# Shaping a nanobody against a bacterial zinc ribbon protein

A tyrosine on one of the target's helices offers a binder both a ring to lean on and a hydrogen-bond partner. It shares the site with acidic and hydrophobic side chains. The target is a bacterial putative zinc ribbon domain-containing protein, and the binder is a nanobody. All structures and binding outcomes here are computer predictions, not measurements.

Target sequence: MKTCIACGMPMKAAEDFPGGDQSKDYCVYCAREDGTMQSYPEKLEGMTEFLVRTQGLDHGAAHETAVRLMSKLPAWKDMRTNA

Starting nanobody: QVQLVETGGGLVQPGGSLRLSCTASGFDIEEYRMRWVRQAPGKGLEWLSGILQFSGRKTYADSVKGRFTISRDNAKNTLYLQMNSLQPDDTAVYFCAADQGNFYEYFTGEPPEEYWGQGTQVTVSS

A model of the two together, with the target as the first chain:
């Protein structure tokens, strides 16, 4: 079972992949409409909004949580070394 | 009660168009990933298109890109599939489905809820 490099969720079926393309290592939620992977700022904004809507966090807390979660994922973990 | 009801199926000639509707009750479609899936005679389920919860970003399988357009109307709690340039091999039962997405399971540890309609028959024949 593949796990999204950008958000960590499991990708179980074709609809979890961008355009159903199961060769991708990122999920449909982390893709743009054209199928390319979102940038760090794009994904951070999306993750922040997701946490606000689903977990009841205020925006500041959601943003801080999203940064922490993303810092551990393969797509983003090198961001620290690029200070 | 949760219910998804598809309408708009029928018989159409090759090259024709149909618009399918899927009206939801018991939940708000904006909060769910909405999908169209079809099953041709003697075949398995084929995912066609989806709209992601909240953002409304649309996704399409390669087999239907350029011919099918998914949309939703949150005020009417209704999902649509506009199908153009239909051919005989588009003949199938078309289902709408809703789920909370794998994000729900990732954050909550609980399997996501999934809802399906009864399906509507689309037949493309001369």
């Amino acid at each position: 079972m593949k796990t999204c490099i950008a958000c960590g969720m499991p990708m179980k079926a074709a609809e979890d992949f961008p355009g159903g393309d199961q060769s991708k290592d990122y999920c449909v939620y982390c893709a743009r409409e054209d199928g390319t992977m979102q940038s760090y700022p794009e994904k951070l904004e999306g993750m922040t909004e997701f946490l606000v809507r689903t977990q009841g966090l205020d925006h500041g807390a959601a943003h801080e949580t999203a940064v922490r979660l993303m810092s551990k994922l393969p797509a983003w973990k090198d961001m620290r070394t690029n200070a | 009660q949760v219910q998804l009801v598809e309408t708009g199926g029928g018989l159409v000639q090759p090259g024709g168009s149909l618009r399918l509707s899927c009206t939801a009750s018991g939940f708000d479609i904006e909060e769910y990933r909405m999908r169209w899936v079809r099953q041709a005679p003697g075949k398995g389920l084929e995912w066609l298109s989806g709209i992601l919860q909240f953002s409304g970003r649309k996704t399409y399988a390669d087999s239907v890109k350029g011919r099918f357009t998914i949309s939703r109307d949150n005020a009417k709690n209704t999902l649509y599939l506009q199908m153009n340039s239909l051919q005989p091999d588009d003949t199938a039962v078309y289902f709408c489905a809703a789920d909370q997405g794998n994000f729900y399971e990732y954050f909550t540890g609980e399997p996501p809820e999934e809802y399906w309609g009864q399906g509507t028959q689309v037949t493309v024949s001369s």

Numbering runs sequentially along each chain, not by an antibody scheme. Residues belong to the nanobody unless labelled as the target's, and CDR1, CDR2 and CDR3 are its binding loops. Each trial is compared with the working design, the best so far, and only improvements carry forward.

## Trial 1: arginine 33 to valine, arginine 57 to serine, phenylalanine 107 to glycine

Q: Does this variant lose affinity for the target?

A: Yes, predicted affinity is lost, and no reliable pose emerges. In the working design, Arg33 in CDR1 forms a salt bridge with target Asp16, Arg57 in CDR2 hydrogen-bonds to the target's backbone, and Phe107 in CDR3 rests against target Phe50, Leu51 and Leu69. Shortening all three may remove too much.

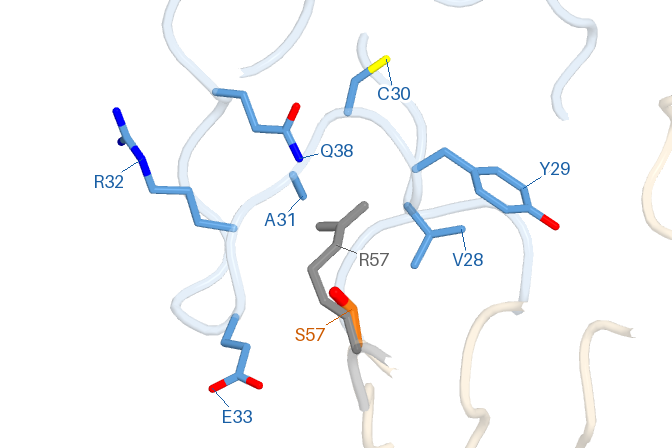
Arginine 57 to serine, overlaid on the earlier pose near target Tyr29 and Ala31, with the old side chain gray, the new orange and the target blue. The close-ups each come from a single predicted structure, whose polar contacts are dashed; a bond that most other predictions lack is treated as absent in the text.

## Trial 2: arginine 33 to valine, phenylalanine 54 to glutamine, threonine 59 to valine

Q: Please excuse the basic question, but what do these mutations do to affinity?

A: They reduce predicted affinity, leaving the pose uncertain. Valine cannot replace Arg33's charge, while the CDR2 mutations may disturb Phe54's contact with target Arg53 and Thr59's with target Val28.

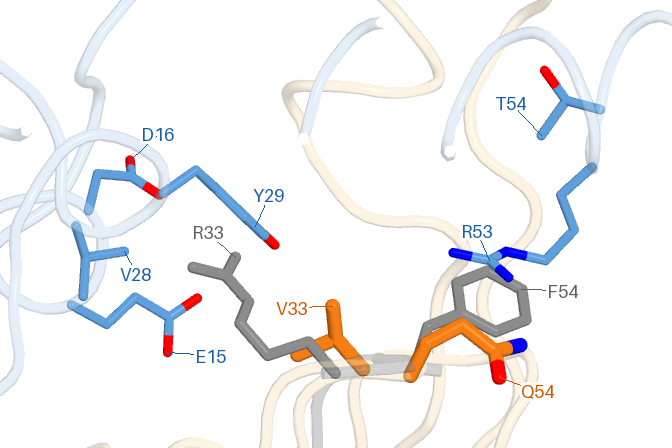
Arginine 33 to valine and phenylalanine 54 to glutamine, with target Asp16 and Arg53.

## Trial 3: arginine 57 to tyrosine, phenylalanine 107 to glutamate

Q: Would this pair be a gain or a loss for binding?

A: A predicted loss, with no dependable pose. Glutamate probably suits Phe107's oily surroundings poorly, though replacing Arg57 may also contribute.

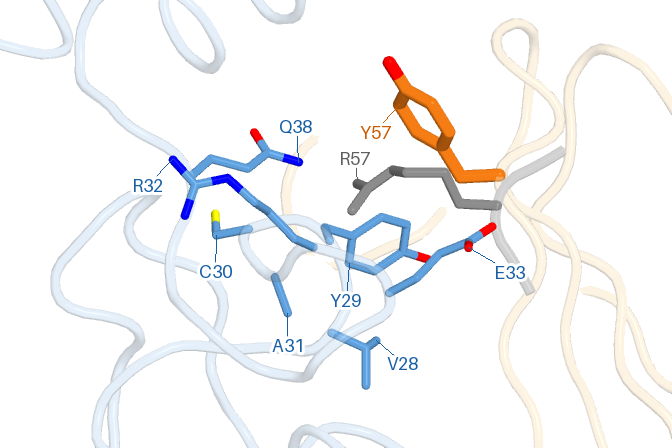
Arginine 57 to tyrosine, near target Tyr29 and Ala31.

## Trial 4: asparagine 102 to tryptophan, tyrosine 106 to tryptophan

Q: Does this CDR3 variant lose affinity?

A: Yes, computed affinity falls. Asn102 hydrogen-bonds to target Asp16 and the backbone of target Pro10, while Tyr106 lies against target Gly8 and Met9. Two tryptophans may crowd this stretch, but their placement is unresolved.

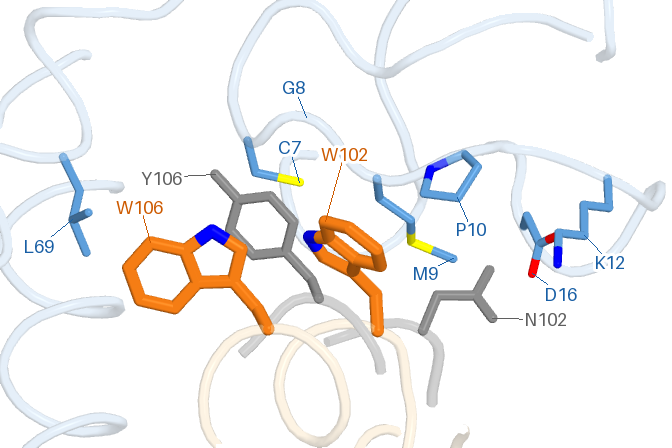
Asparagine 102 and tyrosine 106 to tryptophan, with target Met9 and Pro10.

## Trial 5: glycine 101 to lysine, tyrosine 104 to leucine

Q: What do these CDR3 mutations do to affinity?

A: They raise predicted affinity, and both join the working design. Gly101 only grazes target Tyr29, whereas Lys101 forms a backbone hydrogen bond with it and a salt bridge with target Asp16. It also lies against target Met9 and bonds to the backbone of target Pro10, despite the like charge of target Lys12 nearby.

Leu104 reaches target Phe50 and Gln55, where Tyr104 has no lasting contact, and Asn102 shifts from target Met9 and Pro10 to target Phe50. Either mutation could drive the gain, since both engage nearly idle positions.

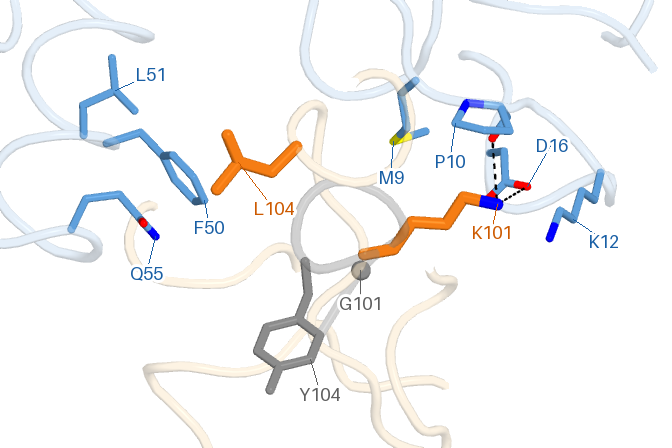
Glycine 101 to lysine and tyrosine 104 to leucine, with target Asp16 and Phe50.

## Trial 6: lysine 101 to tyrosine, glutamate 105 to asparagine

Q: Would these mutations be a gain or a loss?

A: A loss in modelled binding. Tyr101 merely brushes target Met9 and Tyr29, giving up the salt bridge to target Asp16. Asn105 drops glutamate's bridge to target Lys12. Removing these charge pairs is the likely cost.

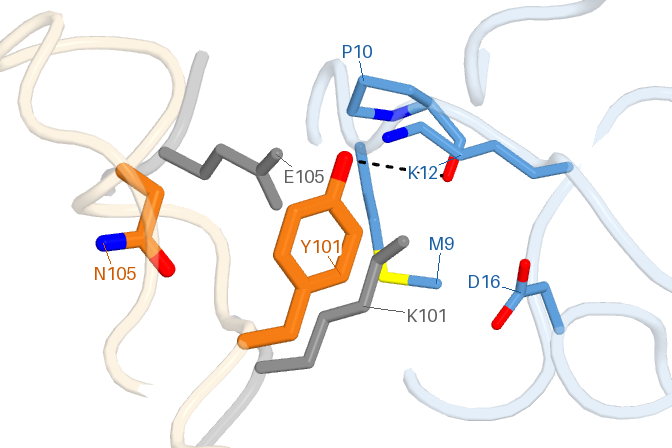
Lysine 101 to tyrosine and glutamate 105 to asparagine, with target Lys12 and Asp16.

## Trial 7: arginine 33 to histidine, arginine 35 to tyrosine, glutamate 105 to valine

Q: Does this variant lose affinity?

A: Yes, predicted affinity drops sharply, and no convincing pose remains. The original residues form salt bridges with target Asp16, Glu15 and Lys12, respectively. Losing them together may be too much, even if some are dispensable alone.

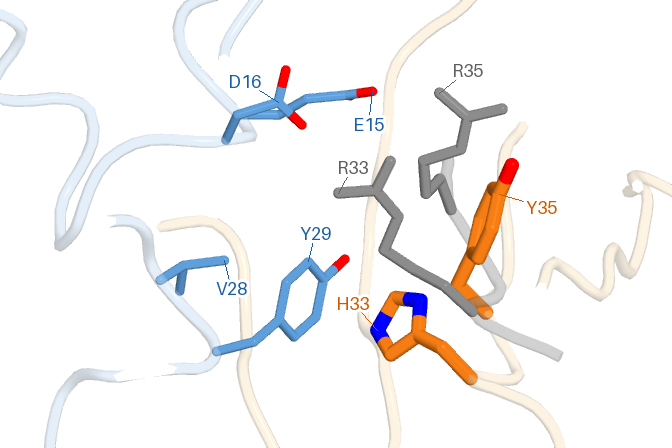
Arginine 33 to histidine and arginine 35 to tyrosine, with target Glu15 and Asp16.

## Trial 8: glutamine 100 to threonine, asparagine 102 to threonine, glutamate 113 to lysine

Q: What does this CDR3 trio do to affinity?

A: It greatly raises predicted affinity, and all three mutations are kept. Thr102 touches target Phe50 as asparagine does, and positions 100 and 113 make no stable target contact before or after. Phe54 gains contact with target Phe50, while Glu105 loses its salt bridge. These contacts do not explain so large a gain.

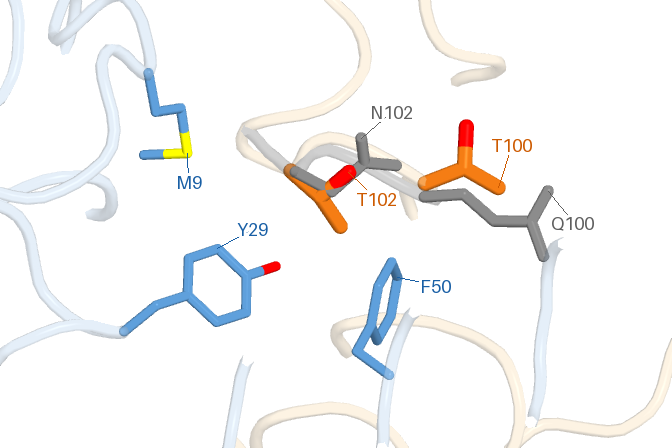
Asparagine 102 and glutamine 100 to threonine, with target Tyr29 and Phe50.

## Trial 9: leucine 104 to tyrosine, tyrosine 106 to isoleucine

Q: Would this pair be a gain or a loss for binding?

A: A predicted loss. Ile106 keeps the contact with target Gly8, but the restored Tyr104 lets go of target Phe50 and Gln55. This suggests that the smaller leucine fits better, although position 106 may share the blame.

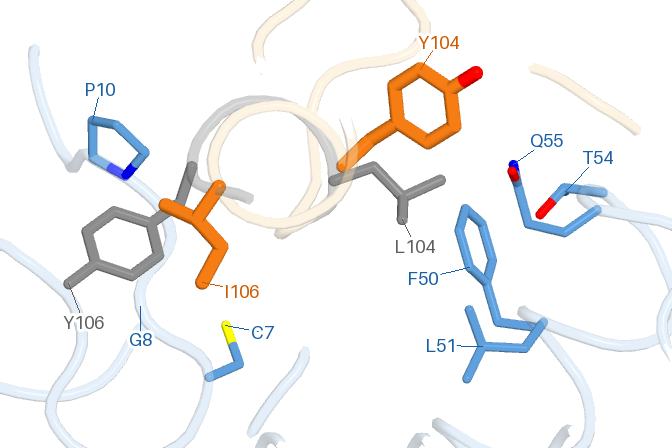
Leucine 104 to tyrosine and tyrosine 106 to isoleucine, with target Gly8 and Phe50.

## Trial 10: lysine 101 to tyrosine, phenylalanine 103 to isoleucine, leucine 104 to lysine

Q: Does this variant lose affinity?

A: Yes, computed affinity falls steeply, with no trustworthy pose. Phe103 normally nestles among target Cys7, Met47, Phe50 and Leu51. Removing its ring and charging its neighbor probably spoils hydrophobic packing, while Tyr101 cannot form lysine's salt bridge.

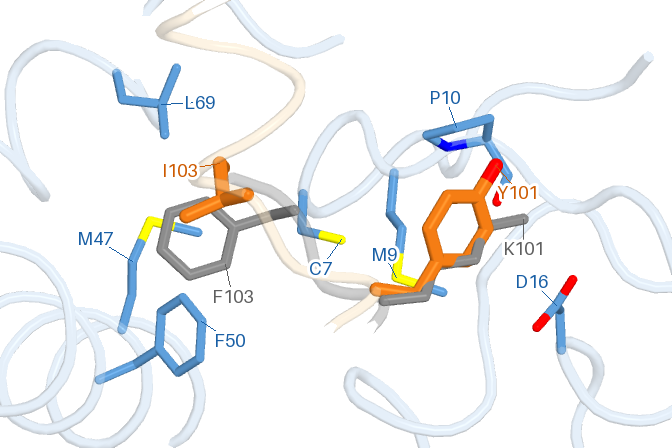
Lysine 101 to tyrosine and phenylalanine 103 to isoleucine, with target Asp16 and Phe50.

## Trial 11: arginine 35 to asparagine, phenylalanine 107 to valine

Q: What do these mutations do to affinity?

A: They raise expected affinity, and both enter the working design. Val107 keeps phenylalanine's contact with target Leu69, so a ring seems unnecessary there. Asn35 gives up the salt bridge to target Glu15, which now has the like-charged Asp99 of the nanobody nearby. The contacts leave the gain unexplained.

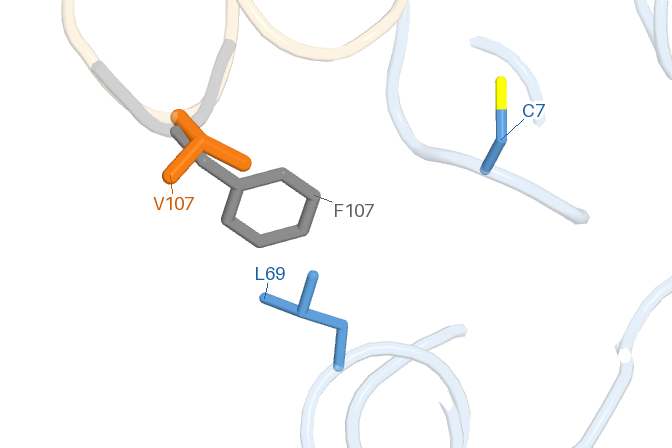
Phenylalanine 107 to valine, with target Cys7 and Leu69.

## Trial 12: glutamine 53 to valine, phenylalanine 54 to glutamine, phenylalanine 103 to tyrosine

Q: Would this set be a gain or a loss?

A: A large loss in predicted binding. Val53 still touches target Tyr29 but loses glutamine's hydrogen bond. Gln54 keeps target Phe50 while releasing target Arg53 and Thr54, and Tyr103 loses target Leu51. More polar side chains may suit this helical face poorly, though no mutation is isolated.

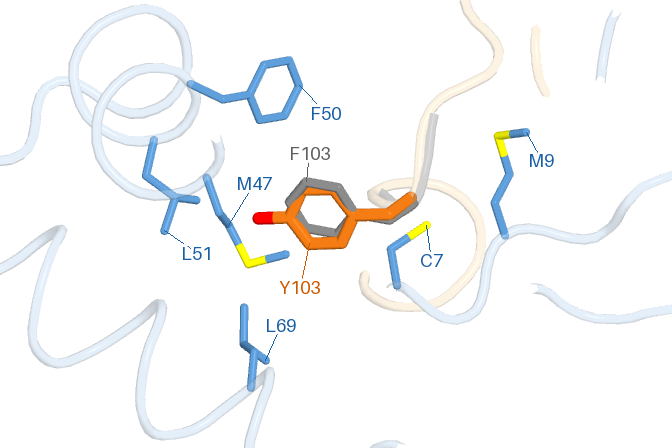
Phenylalanine 103 to tyrosine, among target Met47, Phe50 and Leu51.

## Trial 13: arginine 57 to glycine, valine 107 to isoleucine

Q: Does this variant lose affinity?

A: Yes, modelled affinity is far lower, and the pose is unsettled. In the working design, Arg57 bonds to the backbone of target Val28 and Ala31, and Val107 meets target Leu69. Glycine may make CDR2 too flexible, or isoleucine may fit less well.

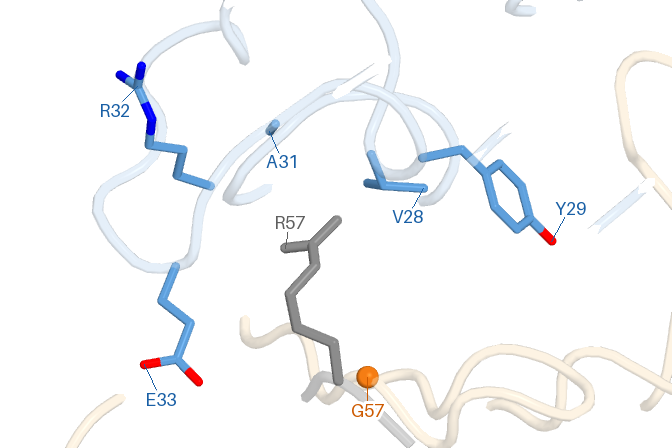
Arginine 57 to glycine, near target Val28 and Ala31.

## Trial 14: glutamine 53 to histidine, threonine 102 to serine, phenylalanine 103 to tryptophan

Q: What does this combination do to affinity?

A: It greatly reduces predicted affinity. Yet all three positions keep their contacts, His53 adds target Phe50, and Trp103 adds target Leu69. The contacts do not account for the loss, and touching more of the target need not mean fitting better.

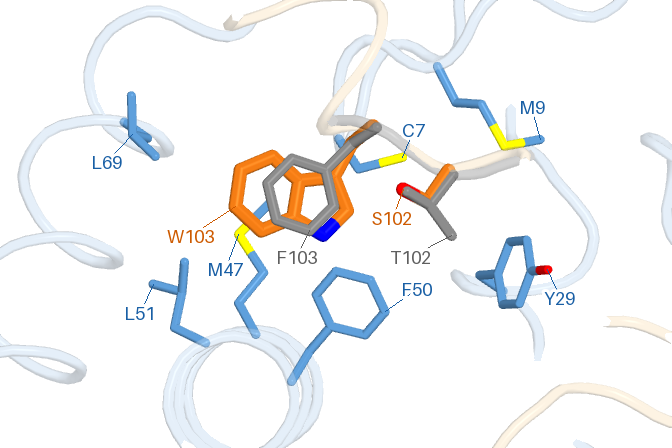
Phenylalanine 103 to tryptophan and threonine 102 to serine, with target Phe50 and Leu69.

## Trial 15: phenylalanine 54 to tyrosine, threonine 102 to valine

Q: Would this pair be a gain or a loss for binding?

A: A large predicted loss. Tyr54 keeps target Arg53 but leaves target Phe50 and Thr54. Val102 keeps target Phe50 and adds target Tyr29, while neighboring Lys101 loses its hold on target Met9 and Pro10. Adding one hydroxyl and removing another seems enough to disturb the fit.

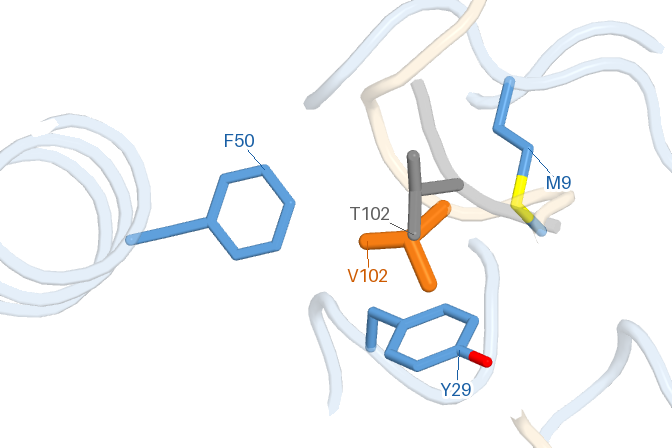
Threonine 102 to valine, with target Tyr29 and Phe50.

## Trial 16: arginine 57 to threonine, glutamate 105 to asparagine

Q: Does this variant lose affinity?

A: No, predicted affinity is roughly preserved, and the working design stays unchanged. Thr57 trades arginine's hydrogen bonds for contact with target Glu33, so those bonds appear replaceable. Asn105 has no steady partner, but Glu105 by now only skims target Pro10.

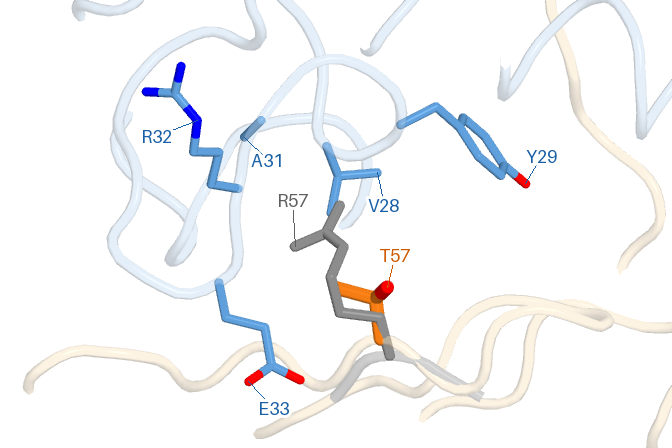
Arginine 57 to threonine, near target Ala31 and Glu33.

## Trial 17: lysine 101 to glutamine, leucine 104 to phenylalanine

Q: What do these mutations do to affinity?

A: They sharply reduce computed affinity, leaving no reliable pose. Glutamine lacks the charge that pairs Lys101 with target Asp16, and phenylalanine may be too bulky for leucine's place against target Phe50 and Gln55.

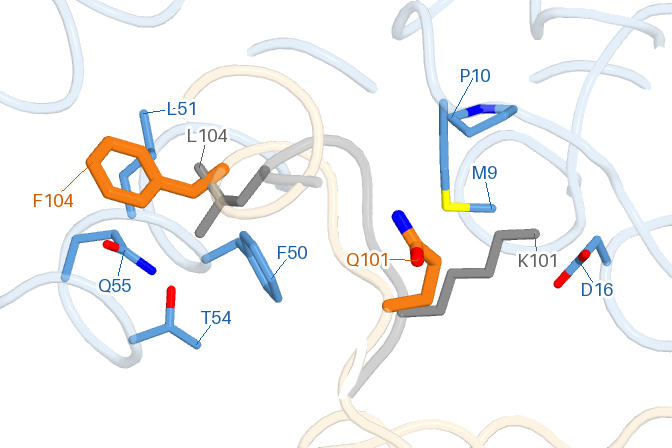
Lysine 101 to glutamine and leucine 104 to phenylalanine, with target Asp16 and Gln55.

## What this target wants from a binder

The best design overall comes from trial 11 and is predicted to bind far better than the start, with a confidently modelled interface. It carries Asn35, Thr100, Lys101, Thr102, Leu104, Val107 and Lys113.

Final nanobody: QVQLVETGGGLVQPGGSLRLSCTASGFDIEEYRMNWVRQAPGKGLEWLSGILQFSGRKTYADSVKGRFTISRDNAKNTLYLQMNSLQPDDTAVYFCAADTKTFLEYVTGEPPKEYWGQGTQVTVSS

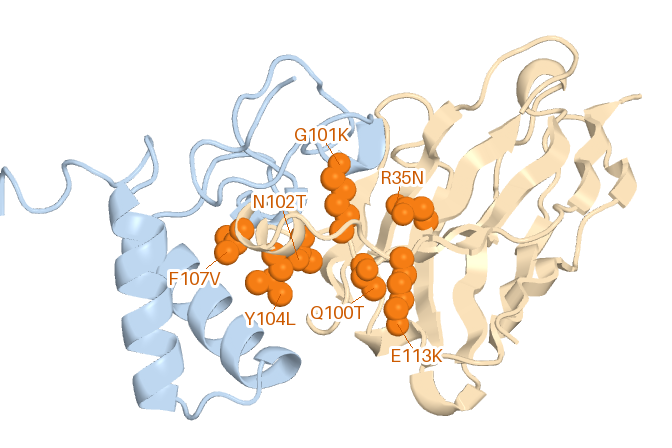
The final complex, with the target pale blue, the nanobody pale orange and side chains that differ from the start as orange spheres.

The predictions favor positive charges at Arg33 and Lys101, facing target Asp16. Around target Phe50, they favor plain aromatic rings at Phe54 and Phe103, a compact Thr102 and an aliphatic Leu104. Gln53 hydrogen-bonds to target Tyr29, with packing support from Leu52 and framework Trp47, neither of which is varied. Valine suffices at 107, and positions 35, 57 and 105 can accept certain neutral polar residues.

Because the mutations come in groups, these preferences are inferences. The predictions disfavor variants that remove the charge at 33 or 101, replace either phenylalanine at 54 or 103, put a ring or a charge at 104, or cut 57 or 107 back to glycine.